Mutating a minibinder against pyridoxamine 5'-phosphate oxidase

The target is pyridoxamine 5'-phosphate oxidase from Actinomycetes: MADWQTFAAAAPSLADRVRTRFTSAESHILATLRRDGSPRVSGSEVNFQGTSLYIGSMSNAVKARDLLRDPRFALHAHPGDPTTDGDAKLAGLATEVTDPVLVAQIVGGGEQSGGEPGGGEGSGGEGSGGEQGGGEQAVEEQSHLFHLDIREAALTWVADNTLFVESWKEGRGLVRFARPDNGPAIRTDLD

The starting binder is: GKSILEEYREYAEKFADKFRKNLENVEYDVIKVDGEYFLVISFEIEGEKFDSIFSLASIKRLFNR

Co-folded model of the target and the binder:
């Protein structure tokens, strides 16, 4: 499975543009699966830390329960301008980070997501020192952290009277489709 | 006067026409979420299916330049 670093090494230009879309807004669209397999859509922030991509969730969030049962996700960047921004999507597997040392390291990396209330005091986590989430026994008060393995990525945009789609899939590689207004679509394998 | 939805549907149609020119199975709809309007568009290139969501406010600005 390809983590963010593996995807980015395979498709560096696409990864940069996808990252830009996911850092241009605070909240994005996450699709997860209900117990009966039907889709659920919810808001989600993203966390780029080091060479990996994560999503976090408050304890008892329904999206977290979905992912703990079935790790498949799709993630769509907040929609934007078709010419300057493009439309970015990721899909793959979201696996919970369970090592408490690693969780503390990643969460303690200092990201502020900007504005989600956090039912508790939302203060700068590591700064609390002794408040490691109120103890391990408070499972329903615990946050969840999910590491994203990337199986698919796509960016769609319009430039110079041409529609572009760049599509990367693990195992297939990177393909660009270019469709000018006055000609046929051209496929280019970019790996 | 046109309603805001009618205006955005006109911009959606204009934008979708760029897709239809040389792409297969182009379909679109306009949705409203929290007071913002979005174009949802699907299409095919060489048998591969894609879909995207774009801001209609941004599309409107594109056509009003």

All structures and effects on binding described here are computed rather than measured.

1. Phe19→Asn + Ser58→Ala changes the first and second helices of the starting binder, which cannot be placed on the target reliably enough to assign contacts. The mutant is predicted to bind more tightly and becomes the parent for the next mutations. Asn19 hydrogen-bonds to target Arg179, and Ala58 rests against target Asp81. Either could help settle the binder, and their effects cannot be separated.

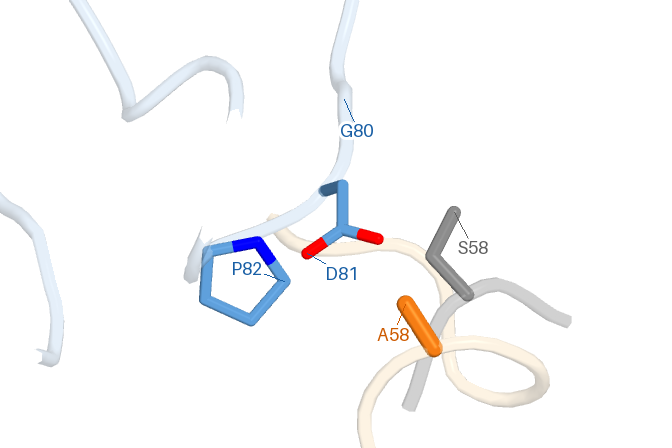
Ser58→Ala beside target Gly80, Asp81 and Pro82, with the old side chain gray, the new one orange and target residues blue. Throughout, dashed lines are the polar contacts of just the one model drawn; the description keeps to bonds found in a majority of the models.

2. Asn19→Phe + Ser52→Ala replaces the partner of target Arg179 and a third-strand serine that hydrogen-bonds to target Asp87 and Thr156. Predicted binding is about the same, so the parent stays. Phe19 lies against target Leu163, while Ala52 still touches both of the serine's partners. New nonpolar contact may offset the lost hydrogen bonds.

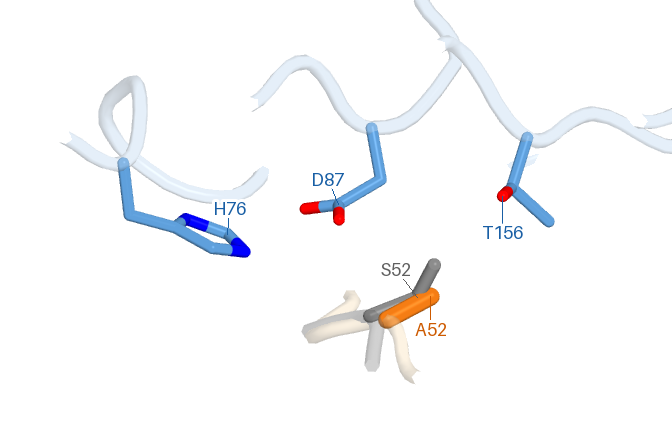
Ser52→Ala with target His76, Asp87 and Thr156.

3. Ser52→Lys puts a long, positive side chain where the serine meets target Asp87 and Thr156. This mutant is predicted to bind more weakly and is dropped. No dependable complex emerges, but lysine is probably too large for the site, whatever its attraction to the aspartate.

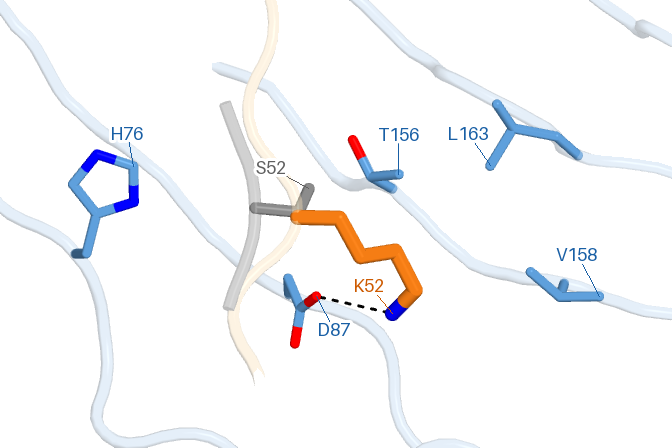
Ser52→Lys among target His76, Asp87, Thr156, Val158 and Leu163.

4. Ile45→Glu + Ile53→Val + Phe54→Tyr alters the second and third strands. In the parent, Ile45 touches target Phe177, Ile53 meets target His76 and Pro79, and Phe54 sits against target Pro82, Asp87 and Thr156. Much weaker binding is predicted, and the parent is kept. The model gives no trustworthy contacts. A charge beside the target's aromatic ring is a plausible cost, though the shorter valine or the added hydroxyl could also contribute.

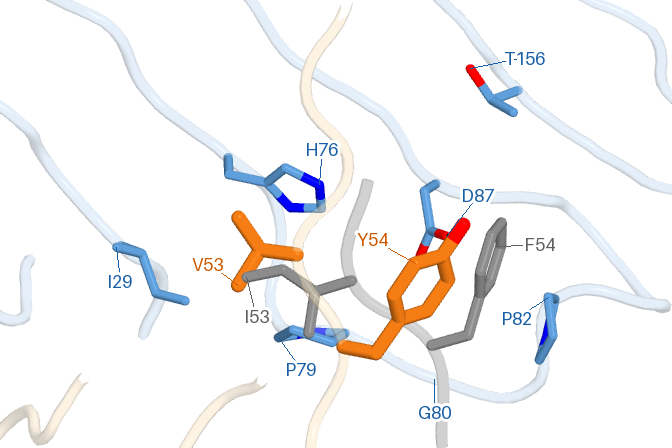
Ile53→Val + Phe54→Tyr near target His76, Pro79, Pro82, Asp87 and Thr156.

5. Leu23→Lys + Phe54→Gln + Leu62→Val changes that same phenylalanine, a loop leucine lying on target Arg179, and a second-helix leucine that grazes target Thr83 and Val158. The combination is predicted to bind far more weakly and is discarded. Its position on the target is uncertain. Lost hydrophobic surface, or a lysine placed beside an arginine, may be responsible.

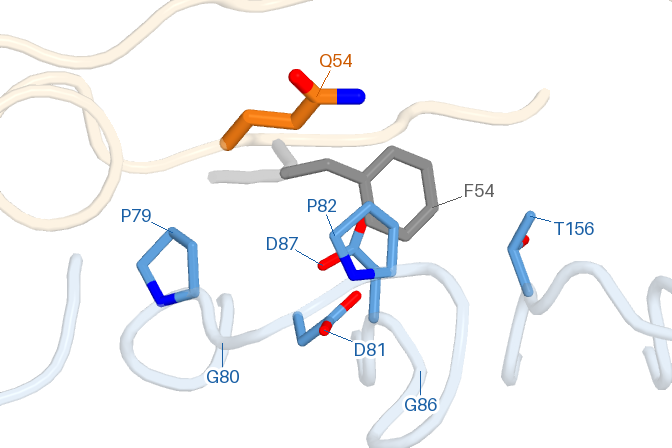
Phe54→Gln with target Pro82, Gly86, Asp87 and Thr156.

6. Phe54→Met changes only the ring that contacts target Pro82, Asp87 and Thr156. The prediction hardly moves, and Phe54 stays. Of those partners, Met54 keeps just the proline, and binder Ser52 loses its hydrogen bond to target Thr156. An aromatic ring thus seems dispensable here, at least when a flexible hydrophobic chain reaches the proline.

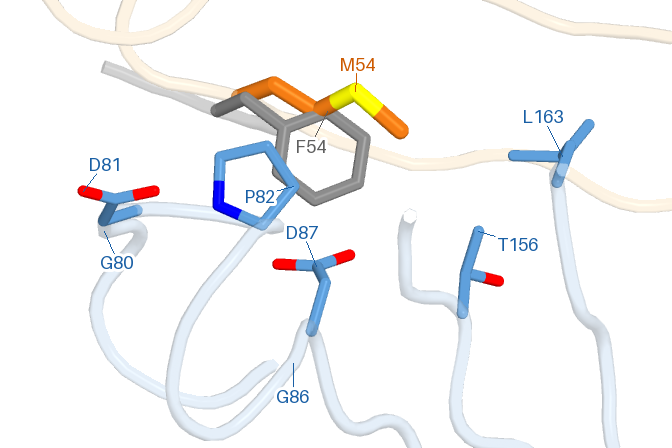
Phe54→Met with target Pro82, Asp87, Thr156 and Leu163.

7. Phe15→Lys + Asn19→Tyr alters the first helix, where Phe15 leans on target Val158 and Asn19 hydrogen-bonds to target Arg179. The pair is predicted to bind much more weakly and is not retained. With no reliable bound structure, the cause is conjecture: lysine may suit the nonpolar valine poorly. Bulk at binder position 19 is a less convincing explanation, since phenylalanine was tolerated in mutant 2.

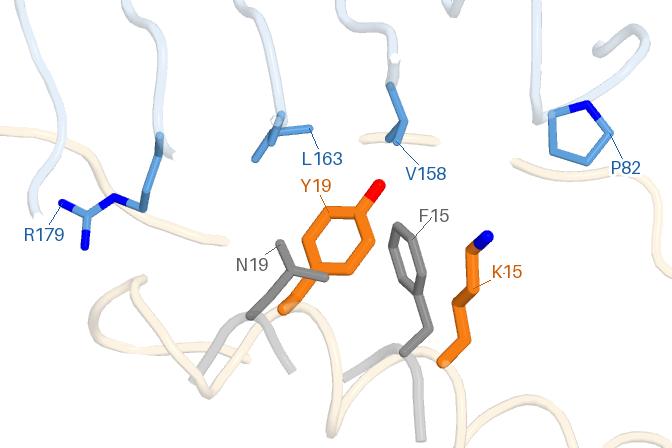
Phe15→Lys + Asn19→Tyr facing target Pro82, Val158, Leu163 and Arg179.

8. Arg20→Thr replaces a loop residue just past the first helix that has no consistent contact with the target. The mutant is predicted to bind far more tightly and becomes the parent. Thr20 only brushes target Leu163 and Arg179, but its neighbors rearrange. Binder Phe15 gains contact with target Pro82, and binder Lys18 hydrogen-bonds to target Asn161 and, through the backbone, to target Arg179. Binder Asn19 gives up its side-chain bond to that arginine, and binder Asn22 loses contacts too. The benefit looks indirect, perhaps from a reshaped loop or from less positive charge near the target arginine.

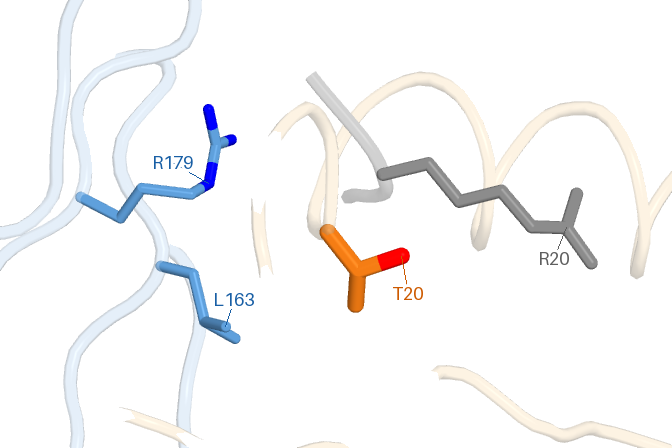
Arg20→Thr near target Leu163 and Arg179, with the old binder superimposed on the new pose.

9. Asn19→Leu + Phe38→Ala replaces the asparagine, now against target Val158, and a second-strand ring resting on target Pro79. Binding is predicted to be weaker, so neither is kept. Leu19 meets target Leu163 and preserves the backbone hydrogen bond to target Arg179, while Ala38 still reaches the proline. Despite some new contacts nearby, binder Asp51 loses its backbone bond to target Lys89. Thinner cover over the proline may be the cost, but the leucine cannot be excluded.

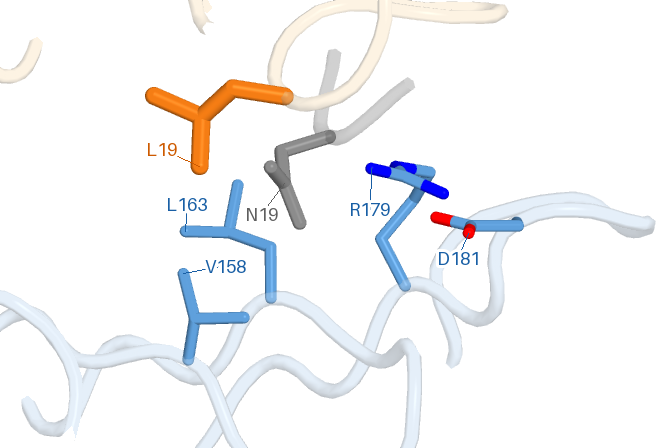
Asn19→Leu with target Val158, Leu163, Arg179 and Asp181.

10. Ile45→Gln + Glu48→Asp + Phe54→Leu changes the residues on target Phe177 and Pro82. It also shortens a third-strand glutamate that hydrogen-bonds to target Ser167 and forms salt bridges with target Lys169 and Arg172. The mutant is predicted to bind far more weakly, leaving the parent in place. No clear binding mode remains. Aspartate may fall short of the basic residues, glutamine may be too polar for its site, or leucine may fit less well than methionine did.

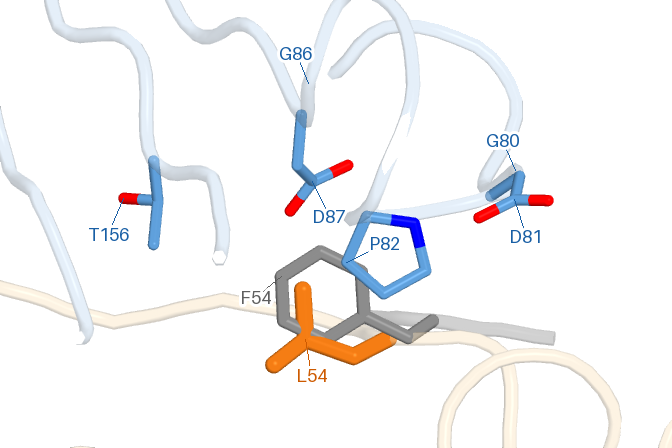
Phe54→Leu beside target Pro82, Gly86, Asp87 and Thr156.

11. Leu62→Tyr enlarges the second-helix residue that touches target Thr83. Predicted binding is essentially unchanged, and the leucine stays. Tyr62 meets the same threonine and finds no new partner, suggesting an edge position with room to spare.

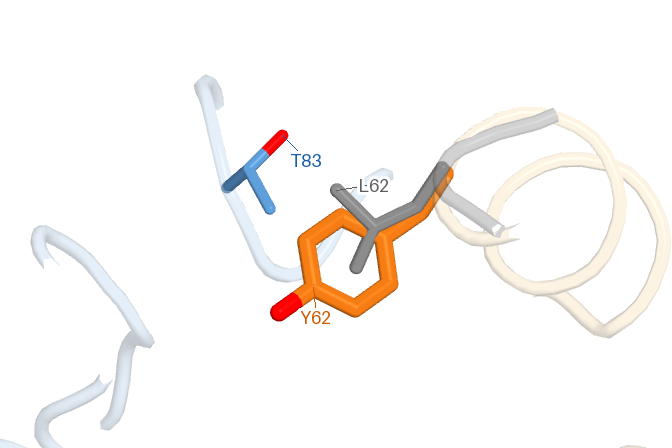
Leu62→Tyr next to target Thr83.

12. Ile45→Asn + Glu46→Ile changes neighbors that both lie on target Phe177, the loop glutamate also forming a salt bridge with target Arg187. This mutant is predicted to bind much more weakly and is set aside. Both new residues still touch the ring, and Ile46 also contacts target Ala185, Ile186 and Arg187. However, the salt bridge is gone, and binder Glu48 and Phe50 lose their hold on target Ser167. The extra packing apparently cannot repay the lost charge pair, the polar residue at binder position 45, or both.

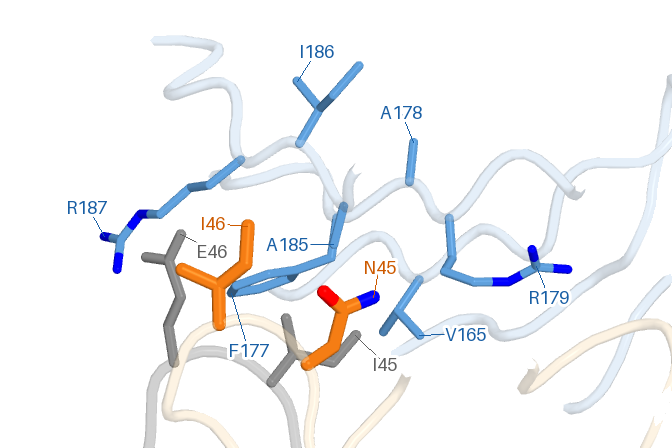
Ile45→Asn + Glu46→Ile around target Phe177, Ala185, Ile186 and Arg187.

13. Ile53→Trp puts a large ring in the third strand, where isoleucine contacts target His76 and Pro79. It is predicted to bind about as tightly as the parent, which is retained. Trp53 keeps those contacts, reaches target Ile29 and makes a backbone hydrogen bond to target Asp87, while binder Lys18 loses packing against target Asp181. The site seems to accept bulk without rewarding it.

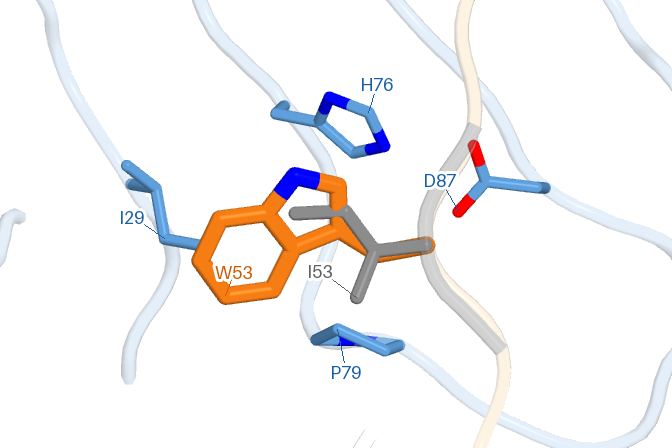
Ile53→Trp with target Ile29, His76, Pro79 and Asp87.

14. Ser3→Thr + Phe38→Met + Ser52→Ala changes an N-terminal residue with no lasting target contact, the ring on target Pro79, and the serine bonded to target Asp87 and Thr156. The mutant is predicted to bind more tightly, and all three mutations are carried forward. Thr3 still has no steady partner, Met38 spans target Ile29 and Pro79, and Ala52 fits against the serine's former partners. Binder Glu36 and Asp51 gain hydrogen bonds to target His78 and His76, respectively, though a few contacts elsewhere lapse. Methionine's flexible reach is an attractive explanation, but no mutant isolates it.

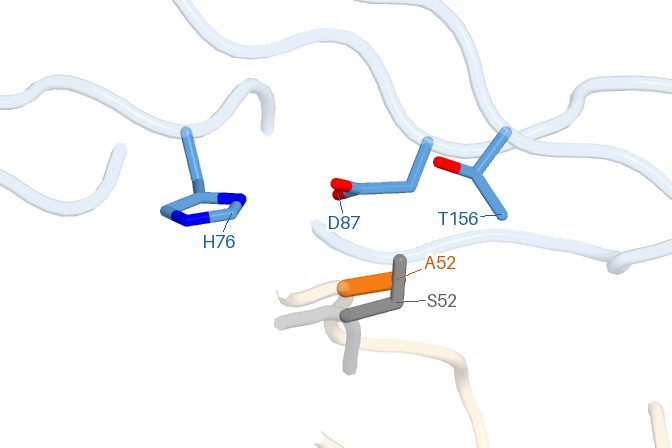
Ser52→Ala beside target His76, Asp87 and Thr156.

15. Lys21→Trp + Glu46→Ala replaces a loop lysine that skims target Arg179 and Asp181, along with the glutamate paired with target Arg187. Far weaker binding is predicted, so the parent stands. Trp21 settles on target Val158, Asn161 and Leu163, but binder Lys18 loses its polar links to target Asn161, Arg179 and Asp181. Ala46 keeps only target Phe177. Either the disturbed lysine or the missing salt bridge to target Arg187 could explain the drop.

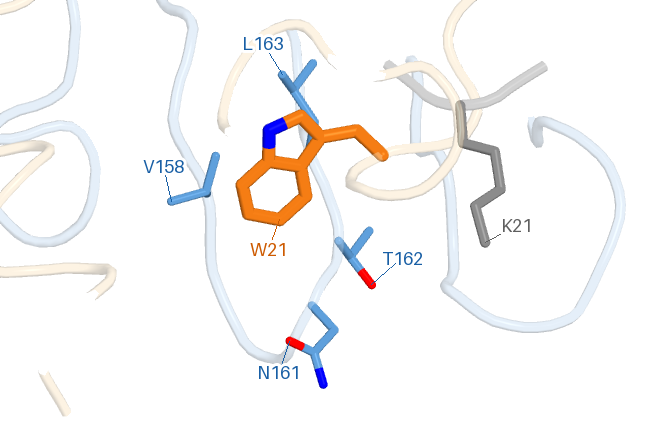
Lys21→Trp near target Val158, Asn161, Thr162 and Leu163, with the old binder superimposed on the new pose.

The best design is mutant 14, predicted to bind far more tightly than the start, with a confidently modelled interface. It carries Ser3→Thr + Phe19→Asn + Arg20→Thr + Phe38→Met + Ser52→Ala + Ser58→Ala: GKTILEEYREYAEKFADKNTKNLENVEYDVIKVDGEYMLVISFEIEGEKFDAIFSLAAIKRLFNR

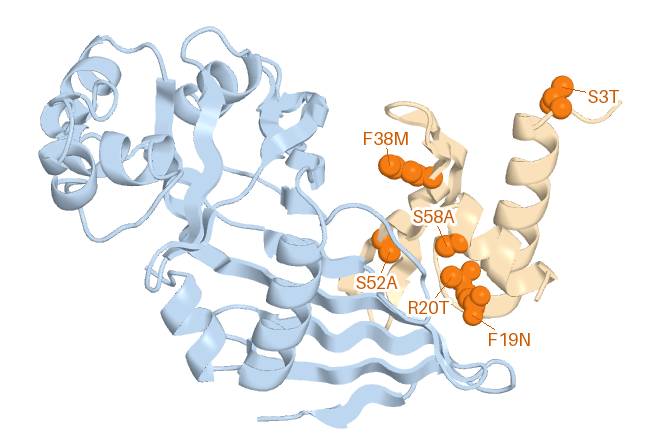
The final complex, with the target pale blue, the binder pale orange and side chains that differ from the start as orange spheres.

For this target, the predictions favor a hydrophobic sheet face bordered by matched charges. Binder positions 38 and 53 should offer sizeable nonpolar side chains to target Ile29 and Pro79, and binder positions 15, 54 and 59 should do the same for target Pro82. Binder Phe43, Ile45 and Phe50 cover the patch formed by target Leu163, Val165 and Phe177. Around these, binder Glu46 pairs with target Arg187, binder Glu48 with target Lys169 and Arg172, binder Asp51 with target Lys89, and binder Lys18 with target Asp181.

The clearest single preferences in the binder are threonine over arginine at position 20 and a small residue over lysine at 52. Extra bulk at 53 or 62 brings no predicted gain. On the less direct evidence of combined mutations, the predictions also favor keeping Glu46 and Glu48, and avoiding polar replacements at 15, 45 and 54.